Recognition of a Paenibacillus WYL domain protein by an antibody Fv

A site built largely from beta strands asks a binder to do two things at once: cover exposed hydrocarbon, and replace the water it strips from polar groups. This site, on a WYL domain-containing protein from Paenibacillus, sets a nonpolar patch beside a loop bearing histidine, glutamine and arginine. All structures and binding outcomes described here are computed rather than measured.

Target sequence: MERYIGHIIEVIYLDIDNKTKQRRIEVLMVENGLVKAFCHQRQALRMIRIENILAVKQVSVSSRVS

Starting antibody: VH: QVQLVQSGAEVKKPGSSVKVSCKASGYVSDRRAVSWVRQAPGQGLEYLGYIIPYVDYSNYNEKFKGRVTITADKSTSTAYMELSSLRSEDTAVYYCARIIEDKKRDTTREVWGQGTMVTVSS VL: DVVMTQSPLSLPVTLGQPASISCRSSQSLLHSNGETSLNWFQQRPGQSPRRLIYKMSTRESGVPDRFSGSGSGTDFTLKISRVEAEDVGVYYCMQNLISLRTFGQGTKLEIK

Backbone model:
């Protein structure tokens, strides 16, 4: 997961209700088995446990410019 | 219910800086971004950037070439936008905006501040 | 960057008649989960923008049902079934899928 930091990816994961979610996220940080990511569509930070990630699809370059 | 209240209008000279505040009057999640948008007189909407208060992560429109800084104070539920090296073309109304959850209906609303007029003139 | 192009830029409409505003994106806004990240905003004279539609066709709470959104991955339409006096203002489309939000130029709706 660390290799995706700064990239936009699509993930399929289990949420806290054991429901499958599919989101396009920008990976900001990976620490302590937790992915901290930003969903532009929802304008919200998502925190996803790596163990709950079912698949990673398509990789896009982040629009962030430093 | 939730309102975003911005600081008052400002008149600035070219080359100076302005800092606009945006305070939430009610509960907002620190995990939702605060967006900043401006509108020059008679013109359209232009996105400046955002901040995610929970992680203190911000990102900016490249057009502003490092002149914009967006910060947040979680303890006061207040976000700030600072624009430096002001030019006359920076004369605009500056808005903050934030998405609020409606957990009852699993929907969202987007709330905008009232706007802050910044006039840059000599 | 994603360019959003609106037409027409000026839209005079007779009160009680329908209105239609077009928006085109330079890239597809269709997400693989089936959602389309196209939003419509209304700005009444002297007011802040107000979100009307998100996810292409979902009305925000409190928005009258005379407003509807539709489209494809790149071509979008906001429709007002019967224009009322309070609908005067500028309408903007906006994308938030690919990067930072980008807005169309705006469409000024006027009662003629």
């Amino acid at each position: 997961m660390e290799r995706y930091i700064g990239h936009i990816i699509e993930v399929i994961y289990l949420d806290i209700d054991n429901k499958t979610k599919q989101r396009r996220i920008e990976v900001l940080m990976v620490e302590n088995g937790l992915v901290k990511a930003f969903c532009h569509q929802r304008q919200a930070l998502r925190m996803i446990r790596i163990e709950n990630i079912l698949a990673v699809k398509q990789v896009s370059v982040s629009s962030r410019v430093s | 219910q939730v309102q975003l209240v911005q600081s008052g209008a400002e008149v600035k000279k070219p080359g100076s800086s302005v800092k606009v505040s945006c305070k939430a009057s009610g509960y907002v999640s620190d995990r939702r971004a605060v967006s900043w948008v401006r509108q020059a007189p008679g013109q359209g909407l232009e996105y400046l950037g955002y901040i995610i208060p929970y992680v203190d992560y911000s990102n900016y429109n490249e057009k502003f070439k490092g002149r914009v800084t967006i910060t947040a104070d979680k303890s006061t539920s207040t976000a700030y936008m600072e624009l430096s090296s002001l030019r006359s073309e920076d004369t605009a109304v500056y808005y903050c905006a934030r998405i609020i959850e409606d957990k009852k209906r699993d929907t969202t609303r987007e709330v905008w501040g009232q706007g802050t007029m910044v006039t840059v003139s000599s | 960057d994603v360019v959003m192009t609106q037409s027409p830029l000026s839209l005079p409409v007779t009160l009680g008649q329908p209105a239609s505003i077009s928006c085109r994106s330079s890239q597809s806004l269709l997400h693989s989960n089936g959602e389309t990240s196209l939003n419509w905003f209304q700005q009444r004279p002297g007011q802040s923008p107000r979100r009307l539609i998100y996810k292409m066709s979902t009305r925000e709470s409190g928005v009258p049902d005379r407003f509807s959104g539709s489209g494809s991955g790149t071509d979008f339409t906001l429709k007002i079934s019967r224009v009322e006096a309070e609908d005067v203002g500028v309408y903007y489309c906006m994308q938030n899928l690919i990067s930072l939000r980008t807005f169309g130029q705006g469409t000024k709706l006027e009662i003629k």

Antibody residues carry H: for the heavy chain or L: for the light, and are numbered sequentially along each chain. Target residues have no prefix. Each design is compared with its parent, the best design so far.

At the start, the second heavy-chain loop covers Leu28, Phe38, Leu45 and Met47, while H:Arg31 and H:Ala33 pair backbone to backbone with Leu45 and Gln43. The light chain meets the polar side, around Arg24, Gln41 and Arg42.

With H:Tyr57Phe, the antibody is expected to bind about as tightly. The tyrosine lies against Leu28 and Arg64 and hydrogen-bonds to the latter, whereas phenylalanine keeps only Leu28. The Arg64 contact appears dispensable, and the parent stands.

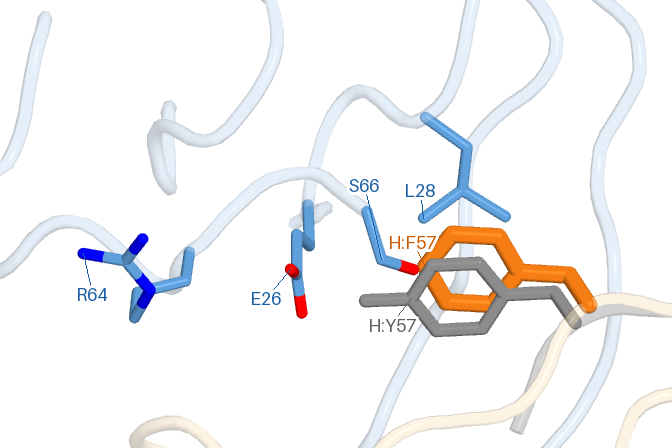
H:Tyr57Phe near Leu28 and Arg64, with the old side chain gray, the new one orange and target residues blue. The close-ups each come from a single predicted structure, whose polar contacts are dashed; the text goes by what most predictions agree on, which may be fewer bonds.

Note that H:Val55Ala with H:Tyr57Arg is expected to weaken the complex. The parent's residues cover Leu45 and Leu28, and the variant cannot be placed reliably. Shrinking one side chain and charging the other plausibly suits these leucines poorly. Neither change is kept.

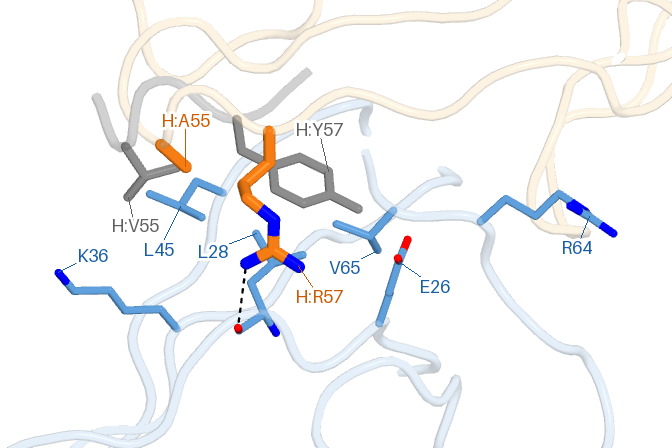
H:Val55Ala and H:Tyr57Arg near Leu28, Leu45 and Arg64.

If L:Ser37Asp is made, binding is likely to be comparable. Aspartate still rests against Gln41 but lacks serine's hydrogen bond to it, suggesting that this bond contributes little. Serine stays.

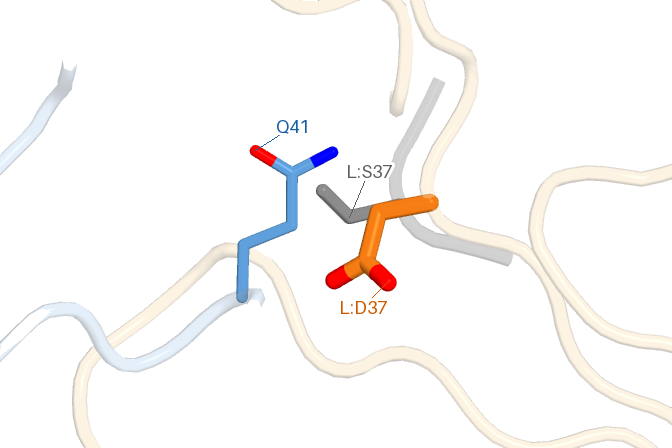
L:Ser37Asp beside Gln41.

For binding, L:Leu100Glu is predicted to be beneficial. Neither residue, in the third light-chain loop, touches the target consistently. Elsewhere, backbone hydrogen bonds form from L:Ser32 to Glu10 and from L:Leu97 to Arg24, while H:Ser35 loses its bond to Gln43 and L:His31 its bond to Arg24. These exchanges do not clearly explain the gain. This design becomes the parent.

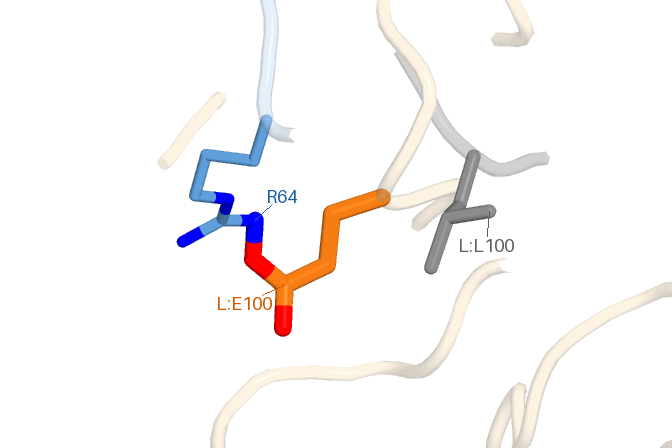
L:Leu100Glu shown with Arg64.

Following L:Glu35Val, the complex is predicted to be far less stable. The glutamate, in the first light-chain loop, forms a salt bridge with Arg42 that valine cannot make. No dependable structure emerges, but leaving that arginine without its partner is a likely cause. Glutamate is retained.

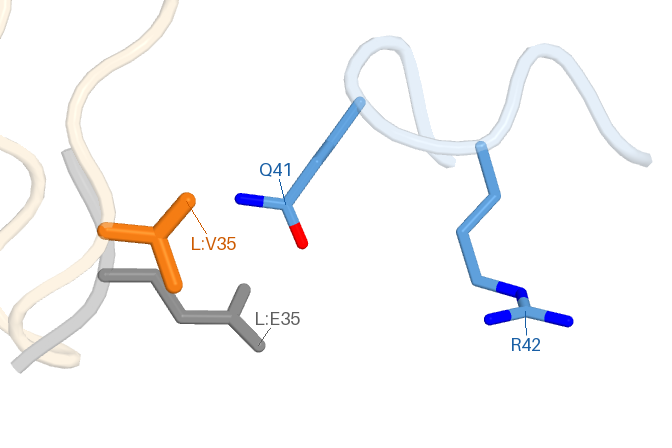
L:Glu35Val near Gln41 and Arg42.

With H:Ser58Leu and H:Asn59Ser, the antibody is expected to bind far less tightly. H:Ser58 has no persistent target contact, and H:Asn59 only grazes Arg64, Val65 and Ser66. The variant's placement is uncertain, and such sparse contacts do not account for the loss. Both changes are dropped.

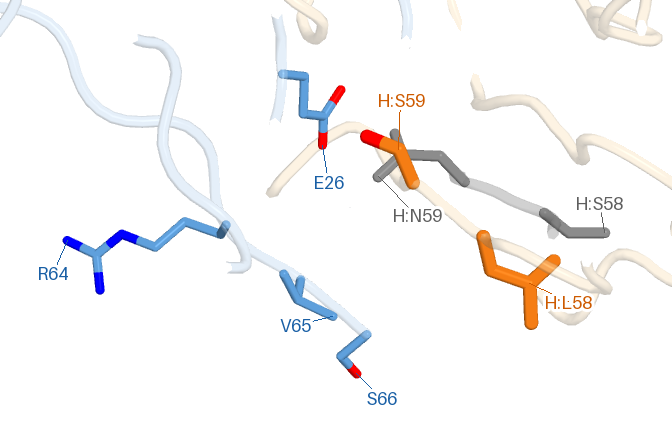
H:Ser58Leu and H:Asn59Ser shown with Arg64, Val65 and Ser66.

The pair L:Ser32Gly and L:Ile98Gly is expected to strengthen the complex. L:Gly32 gives up side-chain hydrogen bonds to Glu10 and Gln22 but preserves the backbone bond to Glu10. L:Gly98 trades isoleucine's contact with Val61 for a backbone hydrogen bond to His40. Small, flexible glycine may let the loops settle closer, although neither change can be credited alone. Both pass into the parent.

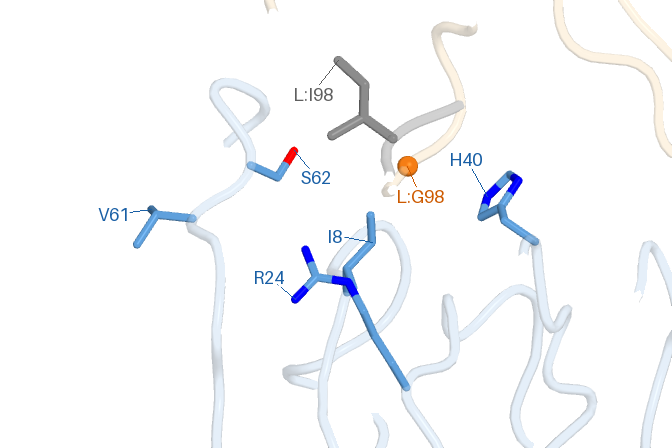
L:Ile98Gly near His40 and Val61.

If H:Ile99Gln and L:Asn96Thr are made, binding is likely to be poorer. Glutamine keeps isoleucine's contact with Gln43 and adds a hydrogen bond to the Gln41 backbone. Threonine bonds to Gln41, where asparagine bonds to the His40 backbone. Other polar contacts appear, but H:Tyr54 leaves Leu45. The new bonds may not repay the lost contacts and the cost of shedding water. The parent is unchanged.

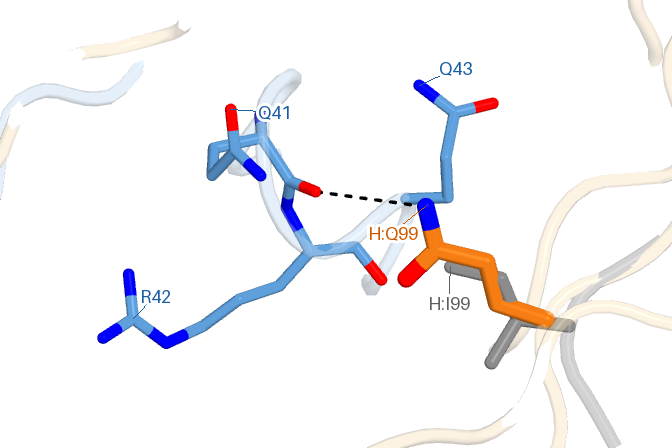
H:Ile99Gln beside Gln41, Arg42 and Gln43.

For binding, L:His31Leu is predicted to be of little consequence. Leucine lies against Arg24 as histidine does, and also reaches Gln41. The imidazole ring seems unnecessary, though with no clear gain the parent keeps it.

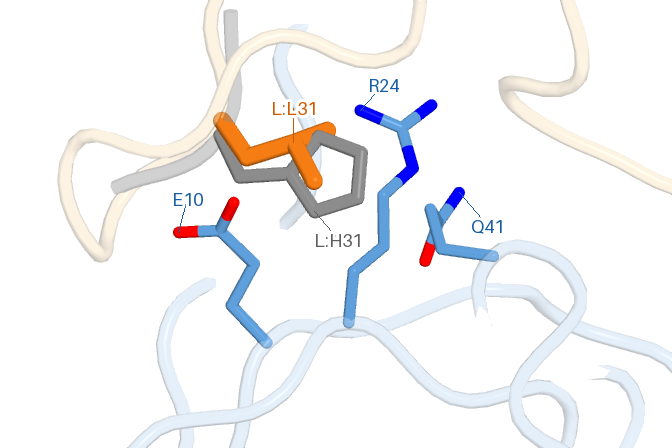
L:His31Leu near Arg24 and Gln41.

Following L:His31Gly, the modelled complex is less stable. Glycine only brushes Glu10 and Arg24, and a new backbone bond from L:Gly32 to Gln22 apparently fails to compensate. Read alongside leucine, this suggests that the position needs enough side chain to cover Arg24. Histidine remains.

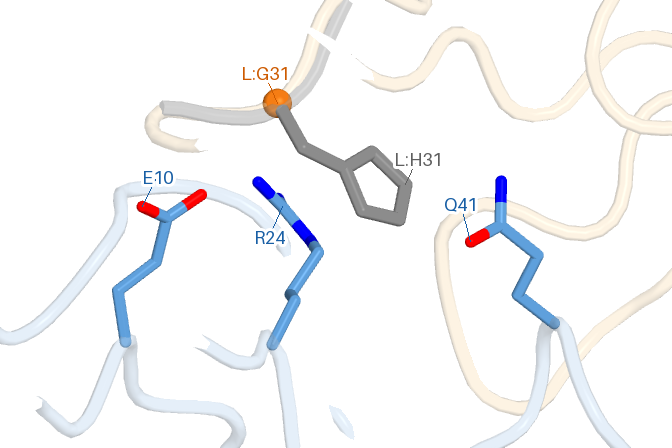
L:His31Gly near Glu10 and Arg24.

With H:Val55Trp and L:His31Glu, the antibody is expected to bind about as tightly. Tryptophan extends valine's contacts with Lys36 and Leu45 to Leu28, Met29 and Met47, while H:Tyr54 loses Met47. Glutamate still covers Arg24 and hydrogen-bonds to Gln41. The broader contact brings no evident net benefit, and neither change is adopted.

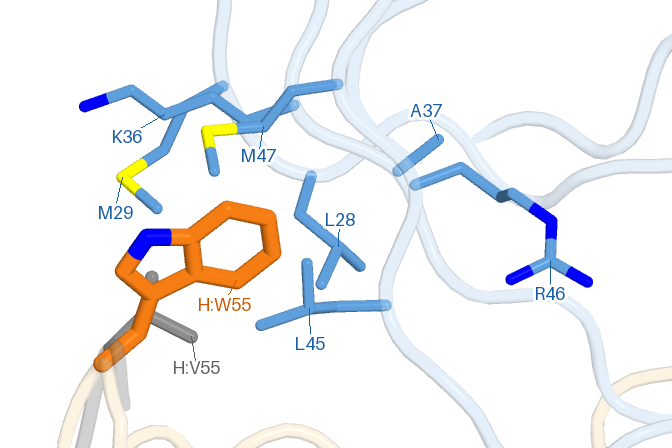
H:Val55Trp among Leu28, Met29, Lys36, Leu45 and Met47.

Note that L:Gly98Glu with L:Ser99Lys is expected to leave the strength of the complex essentially unchanged. Where serine only skims the surface, lysine lies along Ile8, forms a salt bridge with Glu26 and bonds to the Gly6 backbone. Glutamate, however, forfeits glycine's backbone bond to His40. Gain and loss may cancel, and the parent stands.

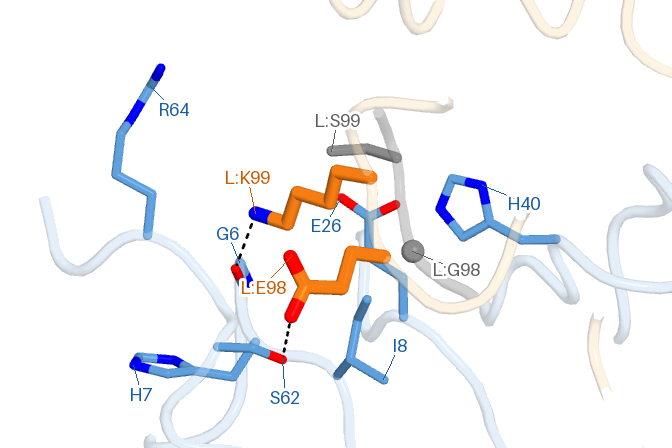
L:Gly98Glu and L:Ser99Lys near Gly6, Ile8, Glu26 and His40.

If H:Ile52Phe and L:Gly32Arg are made, binding is likely to be far poorer. In the parent, H:Ile52 fits against Phe38 and Leu45, and the L:Gly32 backbone bonds to Glu10. Either larger residue could crowd its site, but there is no trustworthy structure to show this. Both are set aside.

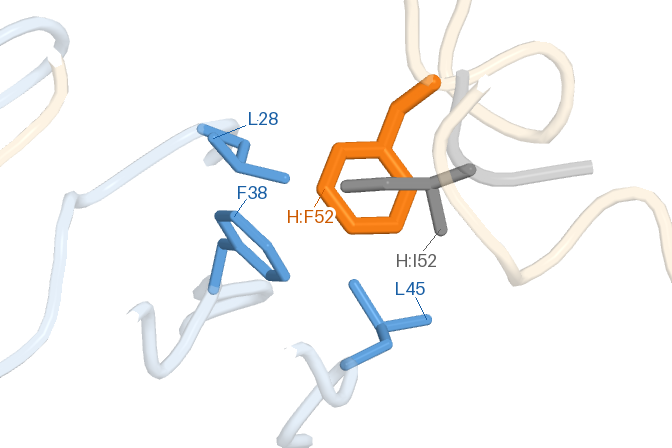
H:Ile52Phe near Leu28, Phe38 and Leu45.

For binding, H:Ile52Phe with L:Arg101Glu is predicted to be very harmful. The second change reverses the charge of a residue that hydrogen-bonds to Gln43, and again the binding geometry is unresolved. Suspicion falls on the phenylalanine shared with the preceding design, though it is not tested alone. The parent is retained.

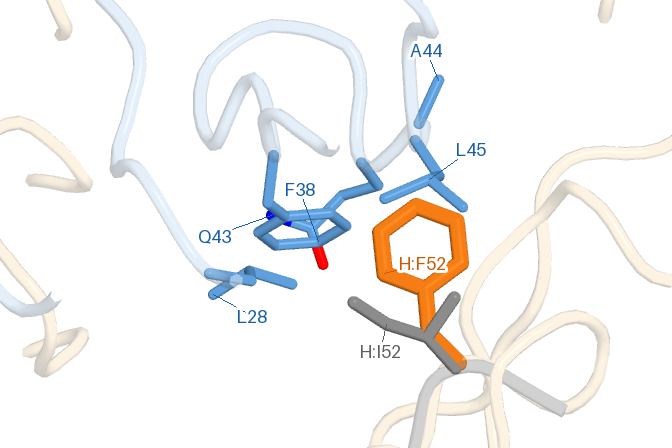
H:Ile52Phe laid onto the parent's pose, near Phe38, Gln43 and Leu45.

Following H:Arg32Asn and H:Val55Ile, the complex is predicted to be more stable. The arginine touches Ala44 and bonds to the Arg42 backbone, whereas asparagine bonds to the Gln43 backbone. Isoleucine keeps valine's contact with Leu45 but not Lys36. In the third heavy-chain loop, H:Glu101 and H:Asp106 gain salt bridges to Arg46 and Arg23 respectively, although H:Lys103 also brings positive charge near Arg46. Removing a cation beside this arginine-rich surface may help, but the two changes cannot be separated. Both are carried forward.

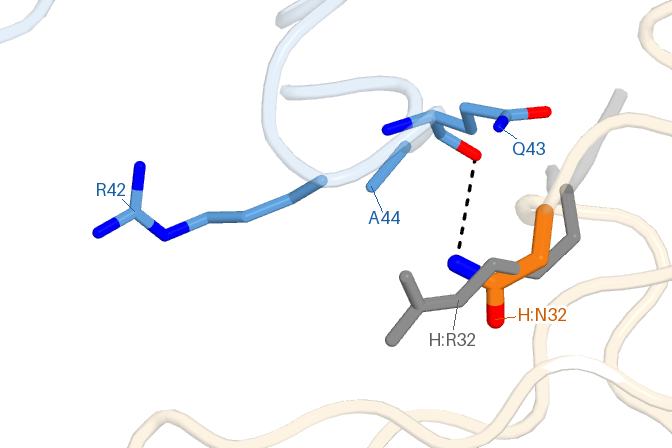
H:Arg32Asn beside Arg42, Gln43 and Ala44.

With L:His31Gln, the antibody is expected to bind about as tightly as its parent. Glutamine preserves the contact with Arg24 and adds a hydrogen bond to Gln41. Covering Arg24 again seems to matter more than the side chain's polarity, and histidine stays.

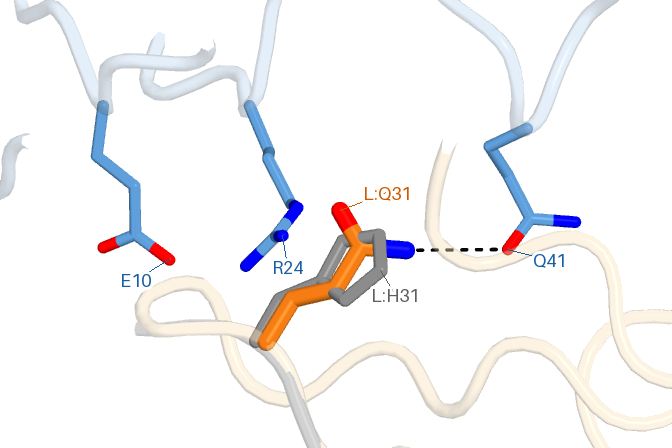
L:His31Gln near Arg24 and Gln41.

The best design overall combines H:Arg32Asn, H:Val55Ile, L:Ser32Gly, L:Ile98Gly and L:Leu100Glu. Its predicted binding is far better than that of the start, and its interface is modelled with confidence.

Final antibody: VH: QVQLVQSGAEVKKPGSSVKVSCKASGYVSDRNAVSWVRQAPGQGLEYLGYIIPYIDYSNYNEKFKGRVTITADKSTSTAYMELSSLRSEDTAVYYCARIIEDKKRDTTREVWGQGTMVTVSS VL: DVVMTQSPLSLPVTLGQPASISCRSSQSLLHGNGETSLNWFQQRPGQSPRRLIYKMSTRESGVPDRFSGSGSGTDFTLKISRVEAEDVGVYYCMQNLGSERTFGQGTKLEIK

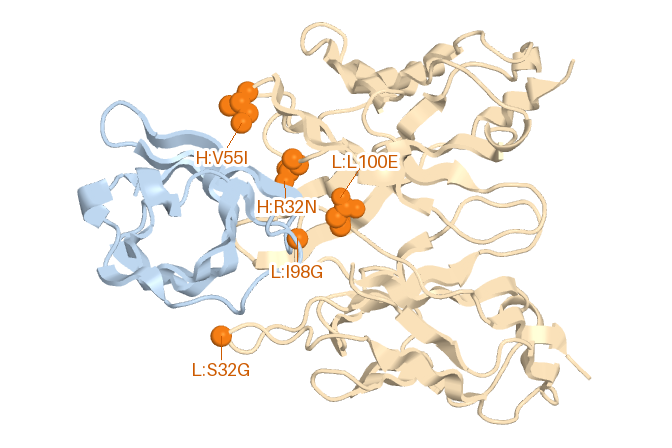
The whole final complex, with the target pale blue, the antibody pale orange and side chains that differ from the start as orange spheres.

Over the target's nonpolar patch, the predictions favor hydrophobic cover: isoleucine at H:52 against Phe38 and Leu45, a nonpolar residue at least as large as valine at H:55, and an aromatic ring at H:57 against Leu28. On the polar side they favor a carboxylate at L:35 for Arg42 and a side chain at L:31 long enough to lie against Arg24. They also favor glutamate at L:100 and, on the evidence of paired changes, glycines at L:32 and L:98 that bond through their backbones, with neutral asparagine at H:32.

The predictions argue against removing the L:35 charge or the L:31 side chain. Less certainly, because the changes come in pairs, they discourage added bulk at H:52 or L:32, charge reversal at L:101, and disturbing H:Ser58, H:Asn59, H:Ile99 or L:Asn96. Extra hydrogen bonds or wider contact do not by themselves ensure better predicted binding at this site.